The site on this target poses a mixed chemical problem. Short helices and strands offer small greasy patches, while the loops around them bring histidines, acids and exposed backbone. A binder has to bury nonpolar side chains in the first without stranding the polar groups of the second. The target is a HIT domain-containing protein from Stenotrophomonas chelatiphaga, from a family named for its histidine triad motif. The binder is a minibinder of 85 residues. Every structure and every binding outcome described here is computed, not measured in a laboratory.

Target sequence: MPHCVVCAITSGQLEAHVVFENRHIVCFLDHMPINEGHILLCPREHLADITDLPDGLLAELMLAAKALANKLQGCLKCDGVSLLQNNGRFNELGHFHLHLFPRFQDDGFSWVSRGSRLAGREALARVDDLLRNAGD

Starting binder sequence: MSEKERRRLEFLRQQLEAIRELREAMRDPSVSEATKRRAESQVRYAAYLAMGQRGYDFEFDDDNADELIDLYERFLREEIRRLER

Folding the sequences together gives this model.
């Protein structure tokens, strides 16, 4: 919470290009966009991970993302839209922010990993069993 | 001074504190890499936004991150001096 740049934006201490806001969320343009029109959707409350969000707030964020995605496609004539949200150690801002950005043919954005291969049947079954037996 | 100016002054001073804390964290081997990265991300994001709003023009450059933070500190001190005088 100390020195949270998102909180500074949502409180008005630091200006941003806000494209939508209400009492609970602020959506503003990313100043280092992956592609033109890249938006960050944030709760006003300092909540870190998706699992910390009340269901209603999460629903508001996703509905705003849907509406803004339609707007981006209409305004920028993009080939698609991508959404990404990092949690835990991979959320480097420490405040929940949902990325929403237009996609264009050959825009250079891609998943990068060490490799992909088909999971074995037993590996999938093990995870399936673990998840089915977990409590609510 | 106005309420808007007072909030800006408070923000600028908080950012100087954030830079000081970042530098201390980077020198402390007991501080986790995740904590260091979070502190750096907060400072860099704020720097780009605040300085960009004042017409500073700079390009992203992974090789000059320390230069960005040094520039931001000078920017903050200059802005504070302007508001206090």
């Amino acid at each position: 919470m100390p020195h949270c740049v998102v909180c500074a934006i949502t409180s008005g201490q630091l200006e941003a290009h806000v494209v939508f806001e209400n009492r609970h969320i602020v959506c503003f343009l990313d100043h280092m966009p992956i592609n033109e029109g890249h938006i960050l959707l944030c709760p006003r409350e300092h909540l870190a991970d998706i699992t910390d969000l009340p269901d209603g707030l999460l629903a508001e964020l996703m509905l705003a993302a849907k509406a803004l995605a339609n707007k981006l496609q209409g305004c920028l004539k993009c080939d698609g839209v991508s959404l990404l949200q990092n949690n835990g150690r991979f959320n480097e801002l420490g405040h929940f922010h949902l990325h929403l950005f237009p996609r264009f043919q050959d825009d250079g954005f891609s998943w990068v990993s060490r490799g992909s291969r088909l999971a074995g049947r037993e590996a999938l079954a093990r995870v399936d069993d673990l998840l089915r037996n977990a409590g609510d | 001074m106005s309420e808007k100016e007072r909030r800006r002054l408070e923000f600028l001073r908080q950012q100087l504190e954030a830079i000081r804390e970042l530098r201390e964290a980077m020198r402390d081997p007991s501080v986790s890499e995740a904590t260091k990265r979070r502190a750096e991300s907060q400072v860099r994001y704020a720097a780009y936004l605040a300085m960009g709003q004042r017409g500073y023009d700079f390009e992203f450059d992974d090789d000059n991150a320390d230069e960005l933070i040094d520039l931001y500190e000078r920017f903050l001190r200059e802005e504070i001096r302007r508001l206090e005088r």

In the starting model, two binder helices face the target. On helix 1, F11 packs against target residues A8, Q13 and L14, while E17, A18 and E21 gather around target H3. On helix 2, Y45, A46, Y48 and L49 cover a nonpolar stretch that includes target V5 and I9, with H31 beside it. Near them, R38, S41 and Q42 reach the target loop from N91 to G94, and Q53 meets target E15. This design is the first reference, and each round starts from the best design so far.

Change: Q to E at position 53, on helix 2. Predicted effect on the binder's hold on the target: neither tighter nor looser. In the reference, Q53 hydrogen-bonds to the backbone of target E15 and packs against that residue. E53 still packs there, but it loses the hydrogen bond and sets one negative charge near another. The contacts do not show why this costs nothing. The reference keeps Q53.

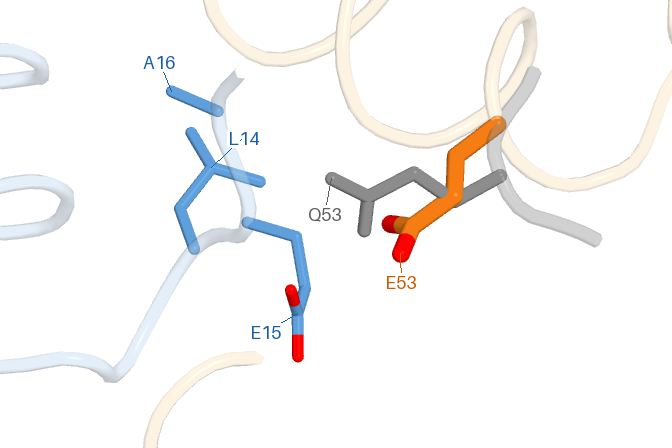
Q to E at position 53, with the old side chain in gray, the new one in orange and target residues L14, E15 and A16 in blue. In every panel, a dashed line is a polar contact in that particular model; a bond that most other predictions lack is treated as absent in the text.

The next round tests Y to E at position 45, in the middle of helix 2. The variant is predicted to bind the target worse. Y45 packs on target V5 and H31 in the reference, whereas the model of the E45 variant is too uncertain for its contacts to be read. A likely reason is that a charged side chain is costly to bury beside a nonpolar residue such as V5. Y45 stays.

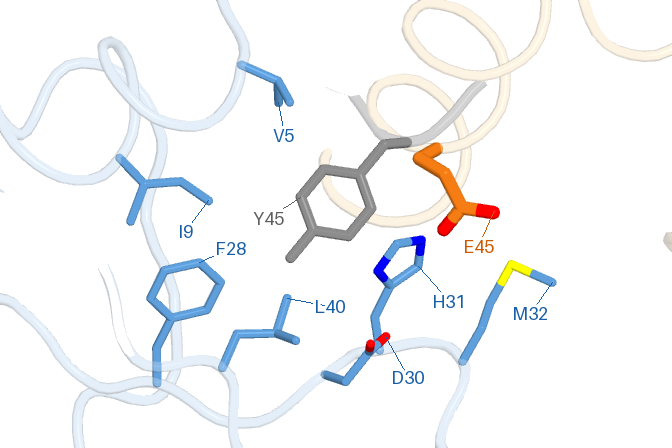
Y to E at position 45, laid onto the earlier design's pose, near target residues V5, F28, H31 and L40.

Position 53 returns with a different replacement, Q to M. The predicted binding outcome, with the reference as the point of comparison, is a gain. M53 gives up the hydrogen bond to the backbone of E15, but packs on target E15, A16 and H17 where Q53 packed on E15 alone. Elsewhere, binder R7 gains a hydrogen bond to the backbone of target S11, and Y45 loses its packing on H31. The flexible, nonpolar methionine probably helps by covering more of this loop. The design with M53 becomes the reference.

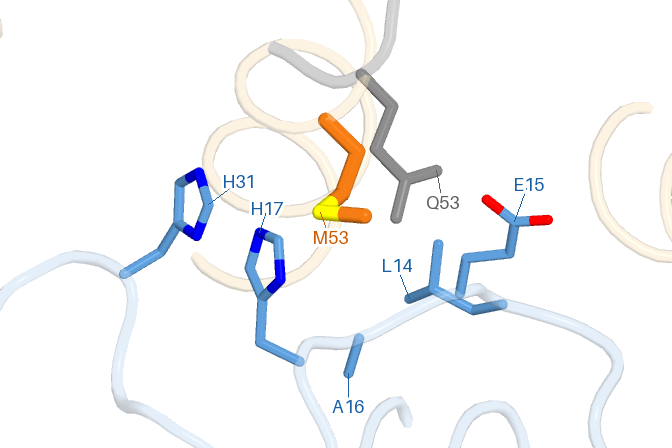
Q to M at position 53, beside target residues E15, A16 and H17.

Change: S to G at position 41, on helix 2. Predicted effect on the binder's hold on the target: looser. S41 hydrogen-bonds to target E92 and packs against it, while G41 only grazes that residue. The hydrogen bond from R7 to the backbone of S11 disappears too. The plainest inference is that glycine has no side chain with which to fill the space beside E92. S41 is kept.

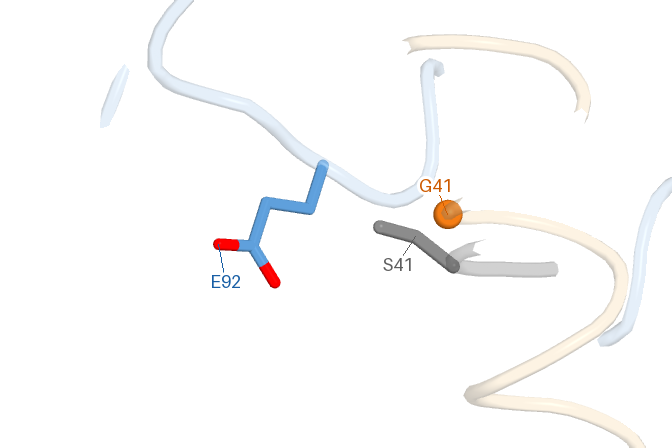
S to G at position 41, facing target residue E92.

One helical step along, the replacement is Q to Y at position 42. The variant is predicted to bind the target worse. Q42 packs on target C4 and L93 and hydrogen-bonds to the backbone of V5 and L93. With Y42, the predicted pose is no longer reliable enough to list contacts. Tyrosine is much bulkier than glutamine, and may be too large for the space between these residues. The reference remains unchanged.

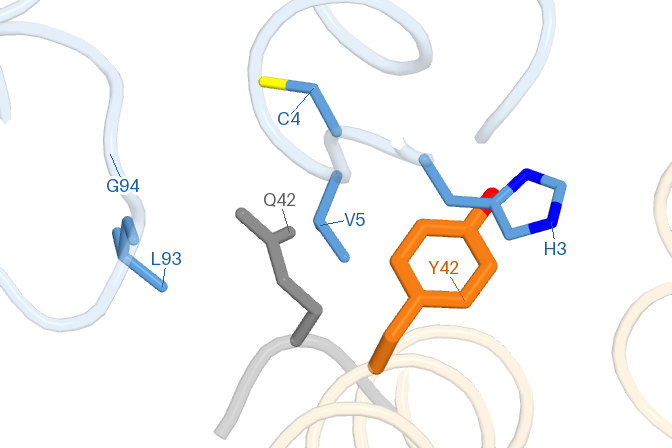
Q to Y at position 42, near target residues C4, V5 and L93.

Two replacements now arrive together: Q to N at position 42 and Y to M at position 45. The predicted binding outcome, with the reference as the point of comparison, is a large gain. N42 keeps the hydrogen bonds to the backbone of target V5 and L93 and still packs on L93, though it lets go of C4. In the reference, Y45 packs on V5 and L93 and hydrogen-bonds to D30; M45 loses that bond but packs on V5, F28, H31 and L93. Binder R38 also comes to pack on L93. A compact amide at 42 and a nonpolar side chain at 45 both seem to suit their surroundings, but this round cannot divide the credit. Both replacements enter the reference.

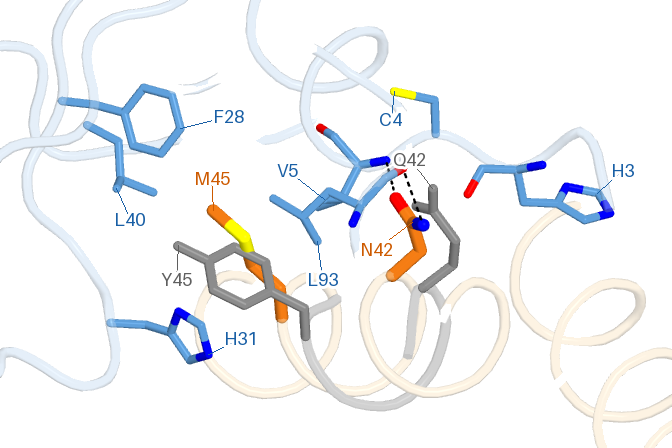
Q to N at position 42 and Y to M at position 45, among target residues V5, F28, H31 and L93.

Change: M to S at position 45. Predicted effect on the binder's hold on the target: much looser. Of the four residues M45 packs against, S45 keeps only V5, losing F28, H31 and L93. Serine is probably too small and too polar to fill this nonpolar space. M45 stays in the reference.

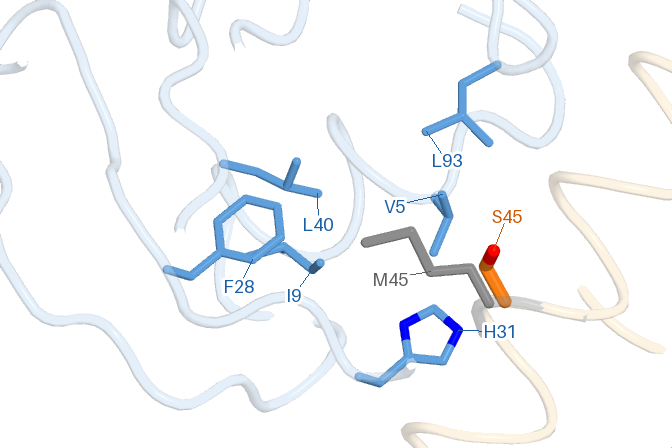
M to S at position 45, near target residues V5, F28, H31 and L93.

On helix 1, the replacement is R to F at position 8. The variant is predicted to bind the target better. R8 makes no steady contact with the target, and F8 does little more than brush Q13. The clearer changes are at its neighbors: binder K4 packs on target E15 and forms a salt bridge with it, and R7 packs on Q13. The new pairing of opposite charges may contribute, but the contacts do not show how F8 brings it about. F8 joins the reference.

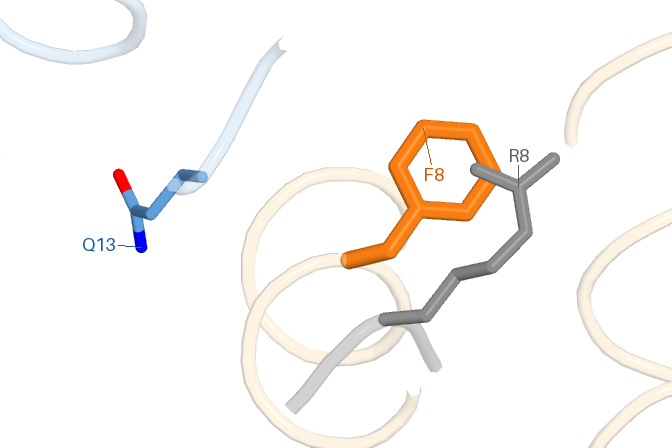
R to F at position 8, beside target residue Q13.

Position 41 is tried again, this time S to V. The predicted binding outcome, with the reference as the point of comparison, is a wash. V41 loses the hydrogen bond to target E92, but packs on both E92 and L93. Binder R37 gains packing on E92, while N42 loses its packing on L93. The added nonpolar contact may roughly repay the lost hydrogen bond. Set beside the glycine result, this suggests that having a side chain here matters more than having a hydroxyl. The reference keeps S41.

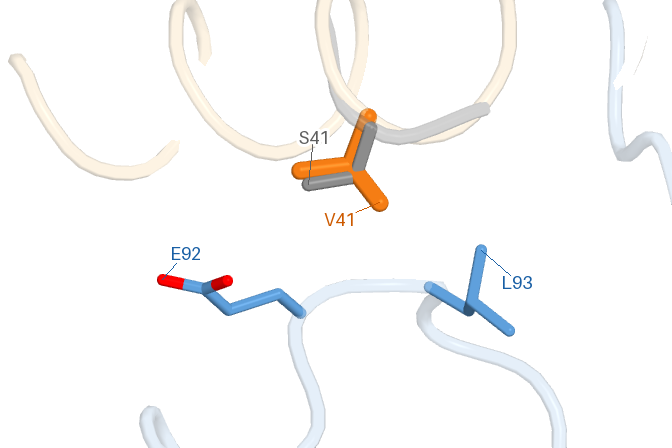
S to V at position 41, beside target residues E92 and L93.

Change: F to R at position 11 together with Q to E at position 15, both on helix 1. Predicted effect on the binder's hold on the target: much looser. F11 packs on target A8, Q13 and L14, while Q15 has only a marginal contact with H3. The variant's pose is too uncertain to give contacts for either new side chain. Putting a charge where an aromatic ring met A8 and L14 is a plausible cause, but the pair was not tested separately. Neither replacement is carried forward.

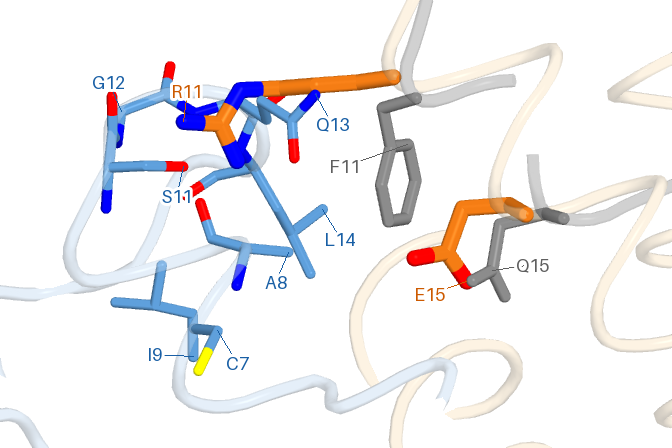
F to R at position 11 and Q to E at position 15, laid onto the earlier design's pose, near target residues A8, Q13 and L14.

A milder replacement at the same position is F to Y at position 11. The variant is predicted to bind the target worse. Y11 packs on the same three target residues as F11, namely A8, Q13 and L14. What disappears is nearby: K4 no longer packs on E15, nor R7 on Q13. Tyrosine adds only a hydroxyl to the ring, so that polar group may sit poorly in a largely nonpolar contact. F11 stays.

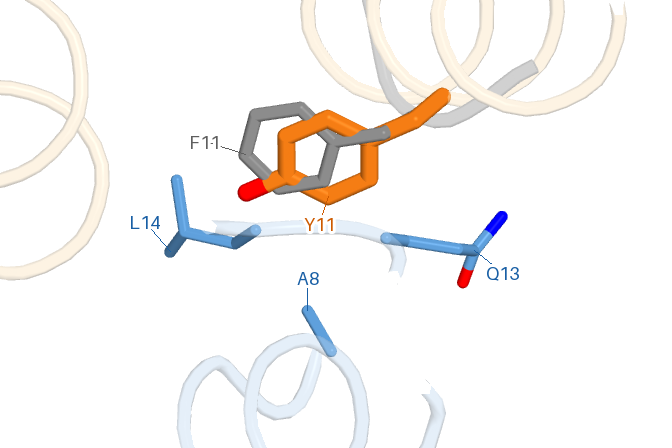
F to Y at position 11, against target residues A8, Q13 and L14.

Back on helix 2, the replacement is M to Y at position 45, which restores the starting residue, now alongside N42, F8 and M53. The predicted binding outcome, with the reference as the point of comparison, is a gain. Y45 packs on target V5, H31, L40 and L93, exchanging M45's contact with F28 for one with L40. R38 gains a hydrogen bond to the backbone of E92, and the backbone of L49 gains one to H31. On the other side, K4 loses its packing on E15 and M53 its packing on A16. The broad aromatic ring probably suits this mix of nonpolar residues and a histidine. Y45 enters the reference.

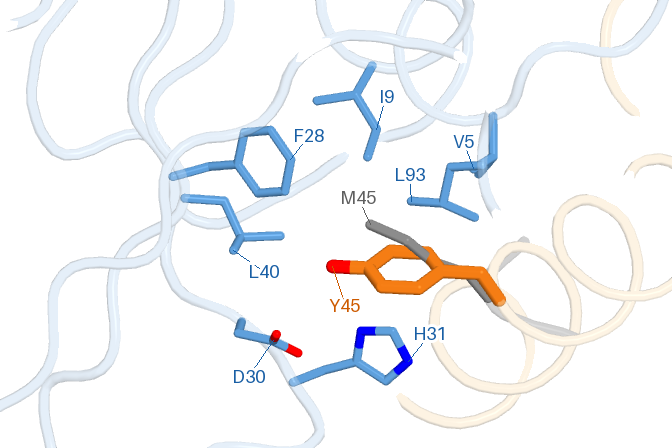
M to Y at position 45, among target residues V5, H31, L40 and L93.

Change: E to N at position 59, in a loop of the binder. Predicted effect on the binder's hold on the target: neither tighter nor looser. Neither E59 nor N59 makes steady contact with the target, so removing the charge has little there to disturb. E59 is retained.

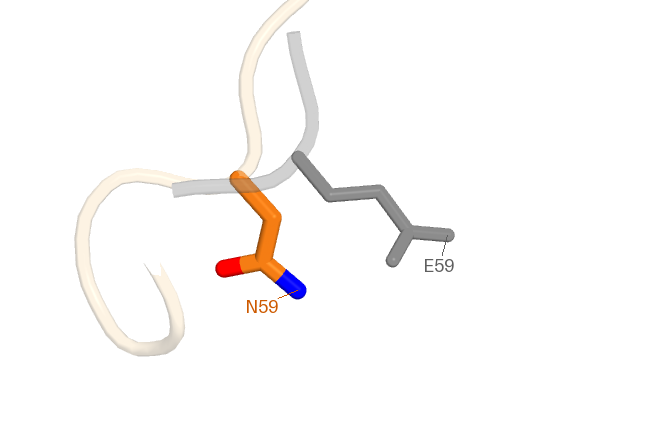
E to N at position 59, with no target residue close enough to be drawn.

The neighboring loop position is next, F to N at position 60. The variant is predicted to bind the target about as well. F60 packed on target M32 in the starting model, but it has no steady target contact in the present reference, and N60 has none either. Losing a large aromatic side chain appears to matter little where it is not touching the target. F60 remains.

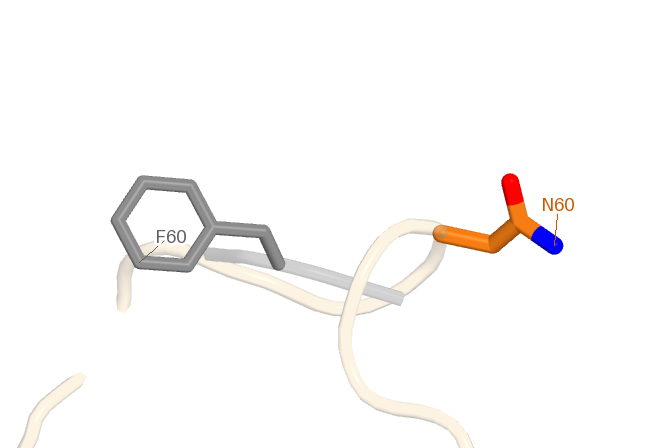
F to N at position 60, with the old binder laid onto the new pose and no target residue close enough to be drawn.

On helix 1, the replacement is E to D at position 17. The predicted binding outcome, with the reference as the point of comparison, is a wash. E17 packs on target H3, and the shorter D17 hardly reaches it. The charge is the same, so the round mainly tests reach, and the contact lost seems to carry little weight. The reference keeps E17.

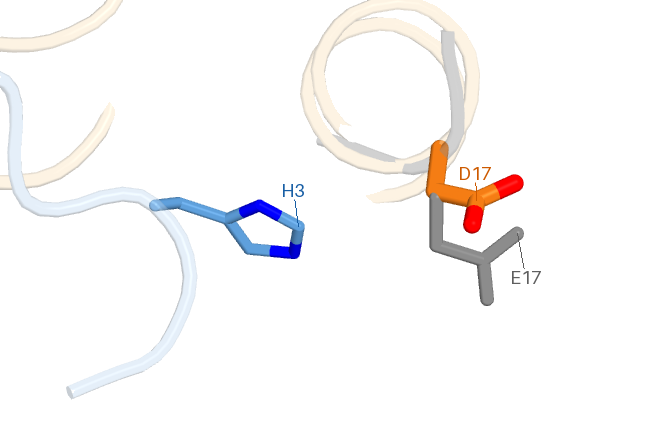
E to D at position 17, near target residue H3.

Change: A to M at position 18, next along helix 1. Predicted effect on the binder's hold on the target: looser. M18 packs on target H3 just as A18 does, but E17 loses its own packing there. That loss alone is a weak explanation, since D17 gave up much the same contact at no predicted cost. The bulk of methionine may be unwelcome here, though the contacts do not settle it. A18 stays.

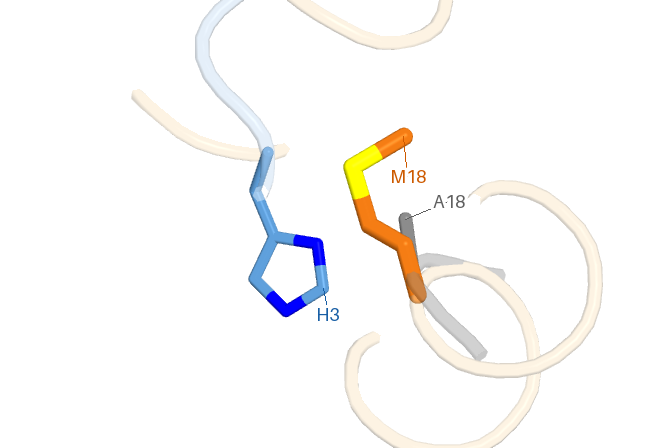
A to M at position 18, against target residue H3.

On helix 2, the replacement is R to Q at position 38. The variant is predicted to bind the target about as well. R38 hydrogen-bonds to the backbone of target N91 and E92 and packs on L93 and G94; Q38 keeps only the packing on L93. Y45 also loses its packing on H31 and L93, and Y48 its packing on H31. In return, binder Q14 hydrogen-bonds to target Q13, and the backbone of Y48 to H31. These gains may offset the losses. R38 is kept.

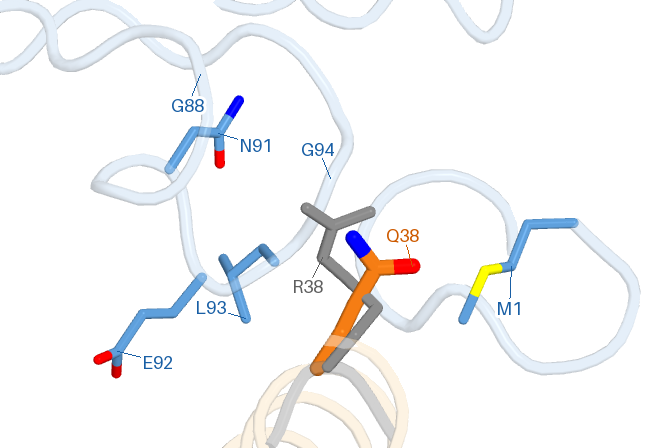
R to Q at position 38, near target residues N91, E92, L93 and G94.

Position 11 is tested once more, with F to I. The predicted binding outcome, with the reference as the point of comparison, is a large loss. F11's packing on target A8, Q13 and L14 has no dependable counterpart, because the I11 variant's pose is uncertain. Isoleucine is nonpolar too, so greasiness alone does not seem to be enough; the size and flatness of the aromatic ring probably matter. F11 stays in the reference.

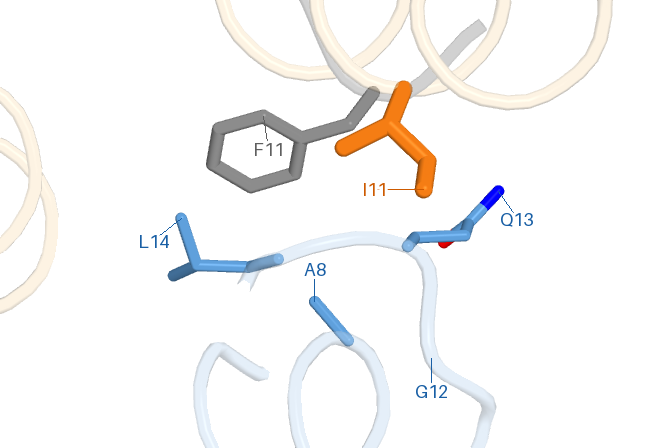
F to I at position 11, laid onto the earlier design's pose, near target residues A8, Q13 and L14.

Change: R to M at position 37, on helix 2. Predicted effect on the binder's hold on the target: neither tighter nor looser. R37 makes only a slight contact with target E92, and so does M37. With so little contact at stake, the loss of a positive charge appears unimportant. The reference keeps R37.

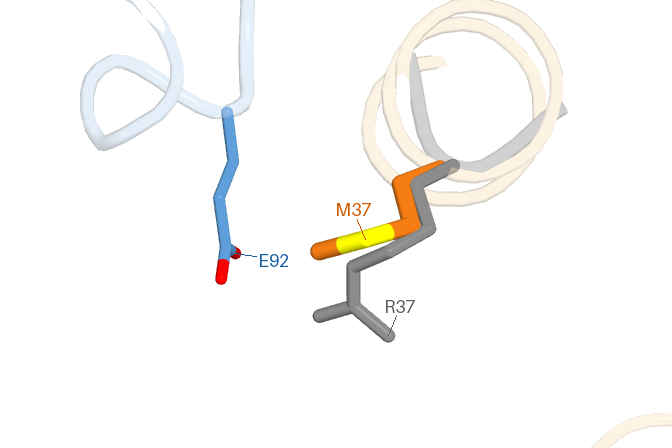
R to M at position 37, near target residue E92.

With the rounds complete, the best design is the reference set when Y45 returned. It differs from the starting binder at three positions, with F8, N42 and M53, and is predicted to bind far better than that start.

Final binder sequence: MSEKERRFLEFLRQQLEAIRELREAMRDPSVSEATKRRAESNVRYAAYLAMGMRGYDFEFDDDNADELIDLYERFLREEIRRLER

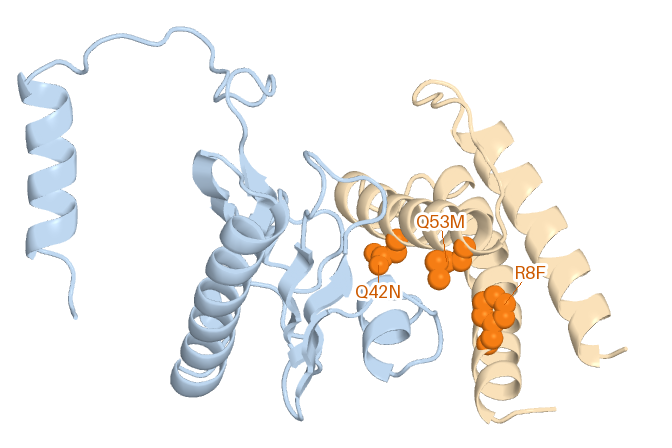
The whole final complex, with the target in pale blue, the binder in pale orange and the side chains that differ from the start as orange spheres.

What the predictions favor on this target is a nonpolar, partly aromatic core with compact polar contacts around it. Position 11 wants phenylalanine against A8, Q13 and L14: tyrosine is predicted to be worse and isoleucine much worse, as is arginine, though that was tried only together with a change at 15. Position 45 wants a large side chain against V5, H31 and L93. Tyrosine does best in the final setting and methionine serves less well, while serine and glutamate are to be avoided.

At position 42, a compact amide that reaches the backbone of V5 and L93 looks better than bulky tyrosine. Asparagine's own share of the gain is unproven, because it arrived with a change at 45. Position 53 favors methionine along the loop from E15 to H17, over glutamine or glutamate. Position 41 needs some side chain beside E92, with serine and valine predicted to be equal and glycine worse. Alanine at 18 is better left small beside H3. Phenylalanine at 8 is favored over arginine, for reasons the contacts leave open.

Positions 17, 37, 38, 59 and 60 tolerate the single replacements tried there, so they offer room for other needs. The broader caution is to avoid placing charge or very small side chains in the nonpolar core, and not to judge a replacement by its count of hydrogen bonds alone.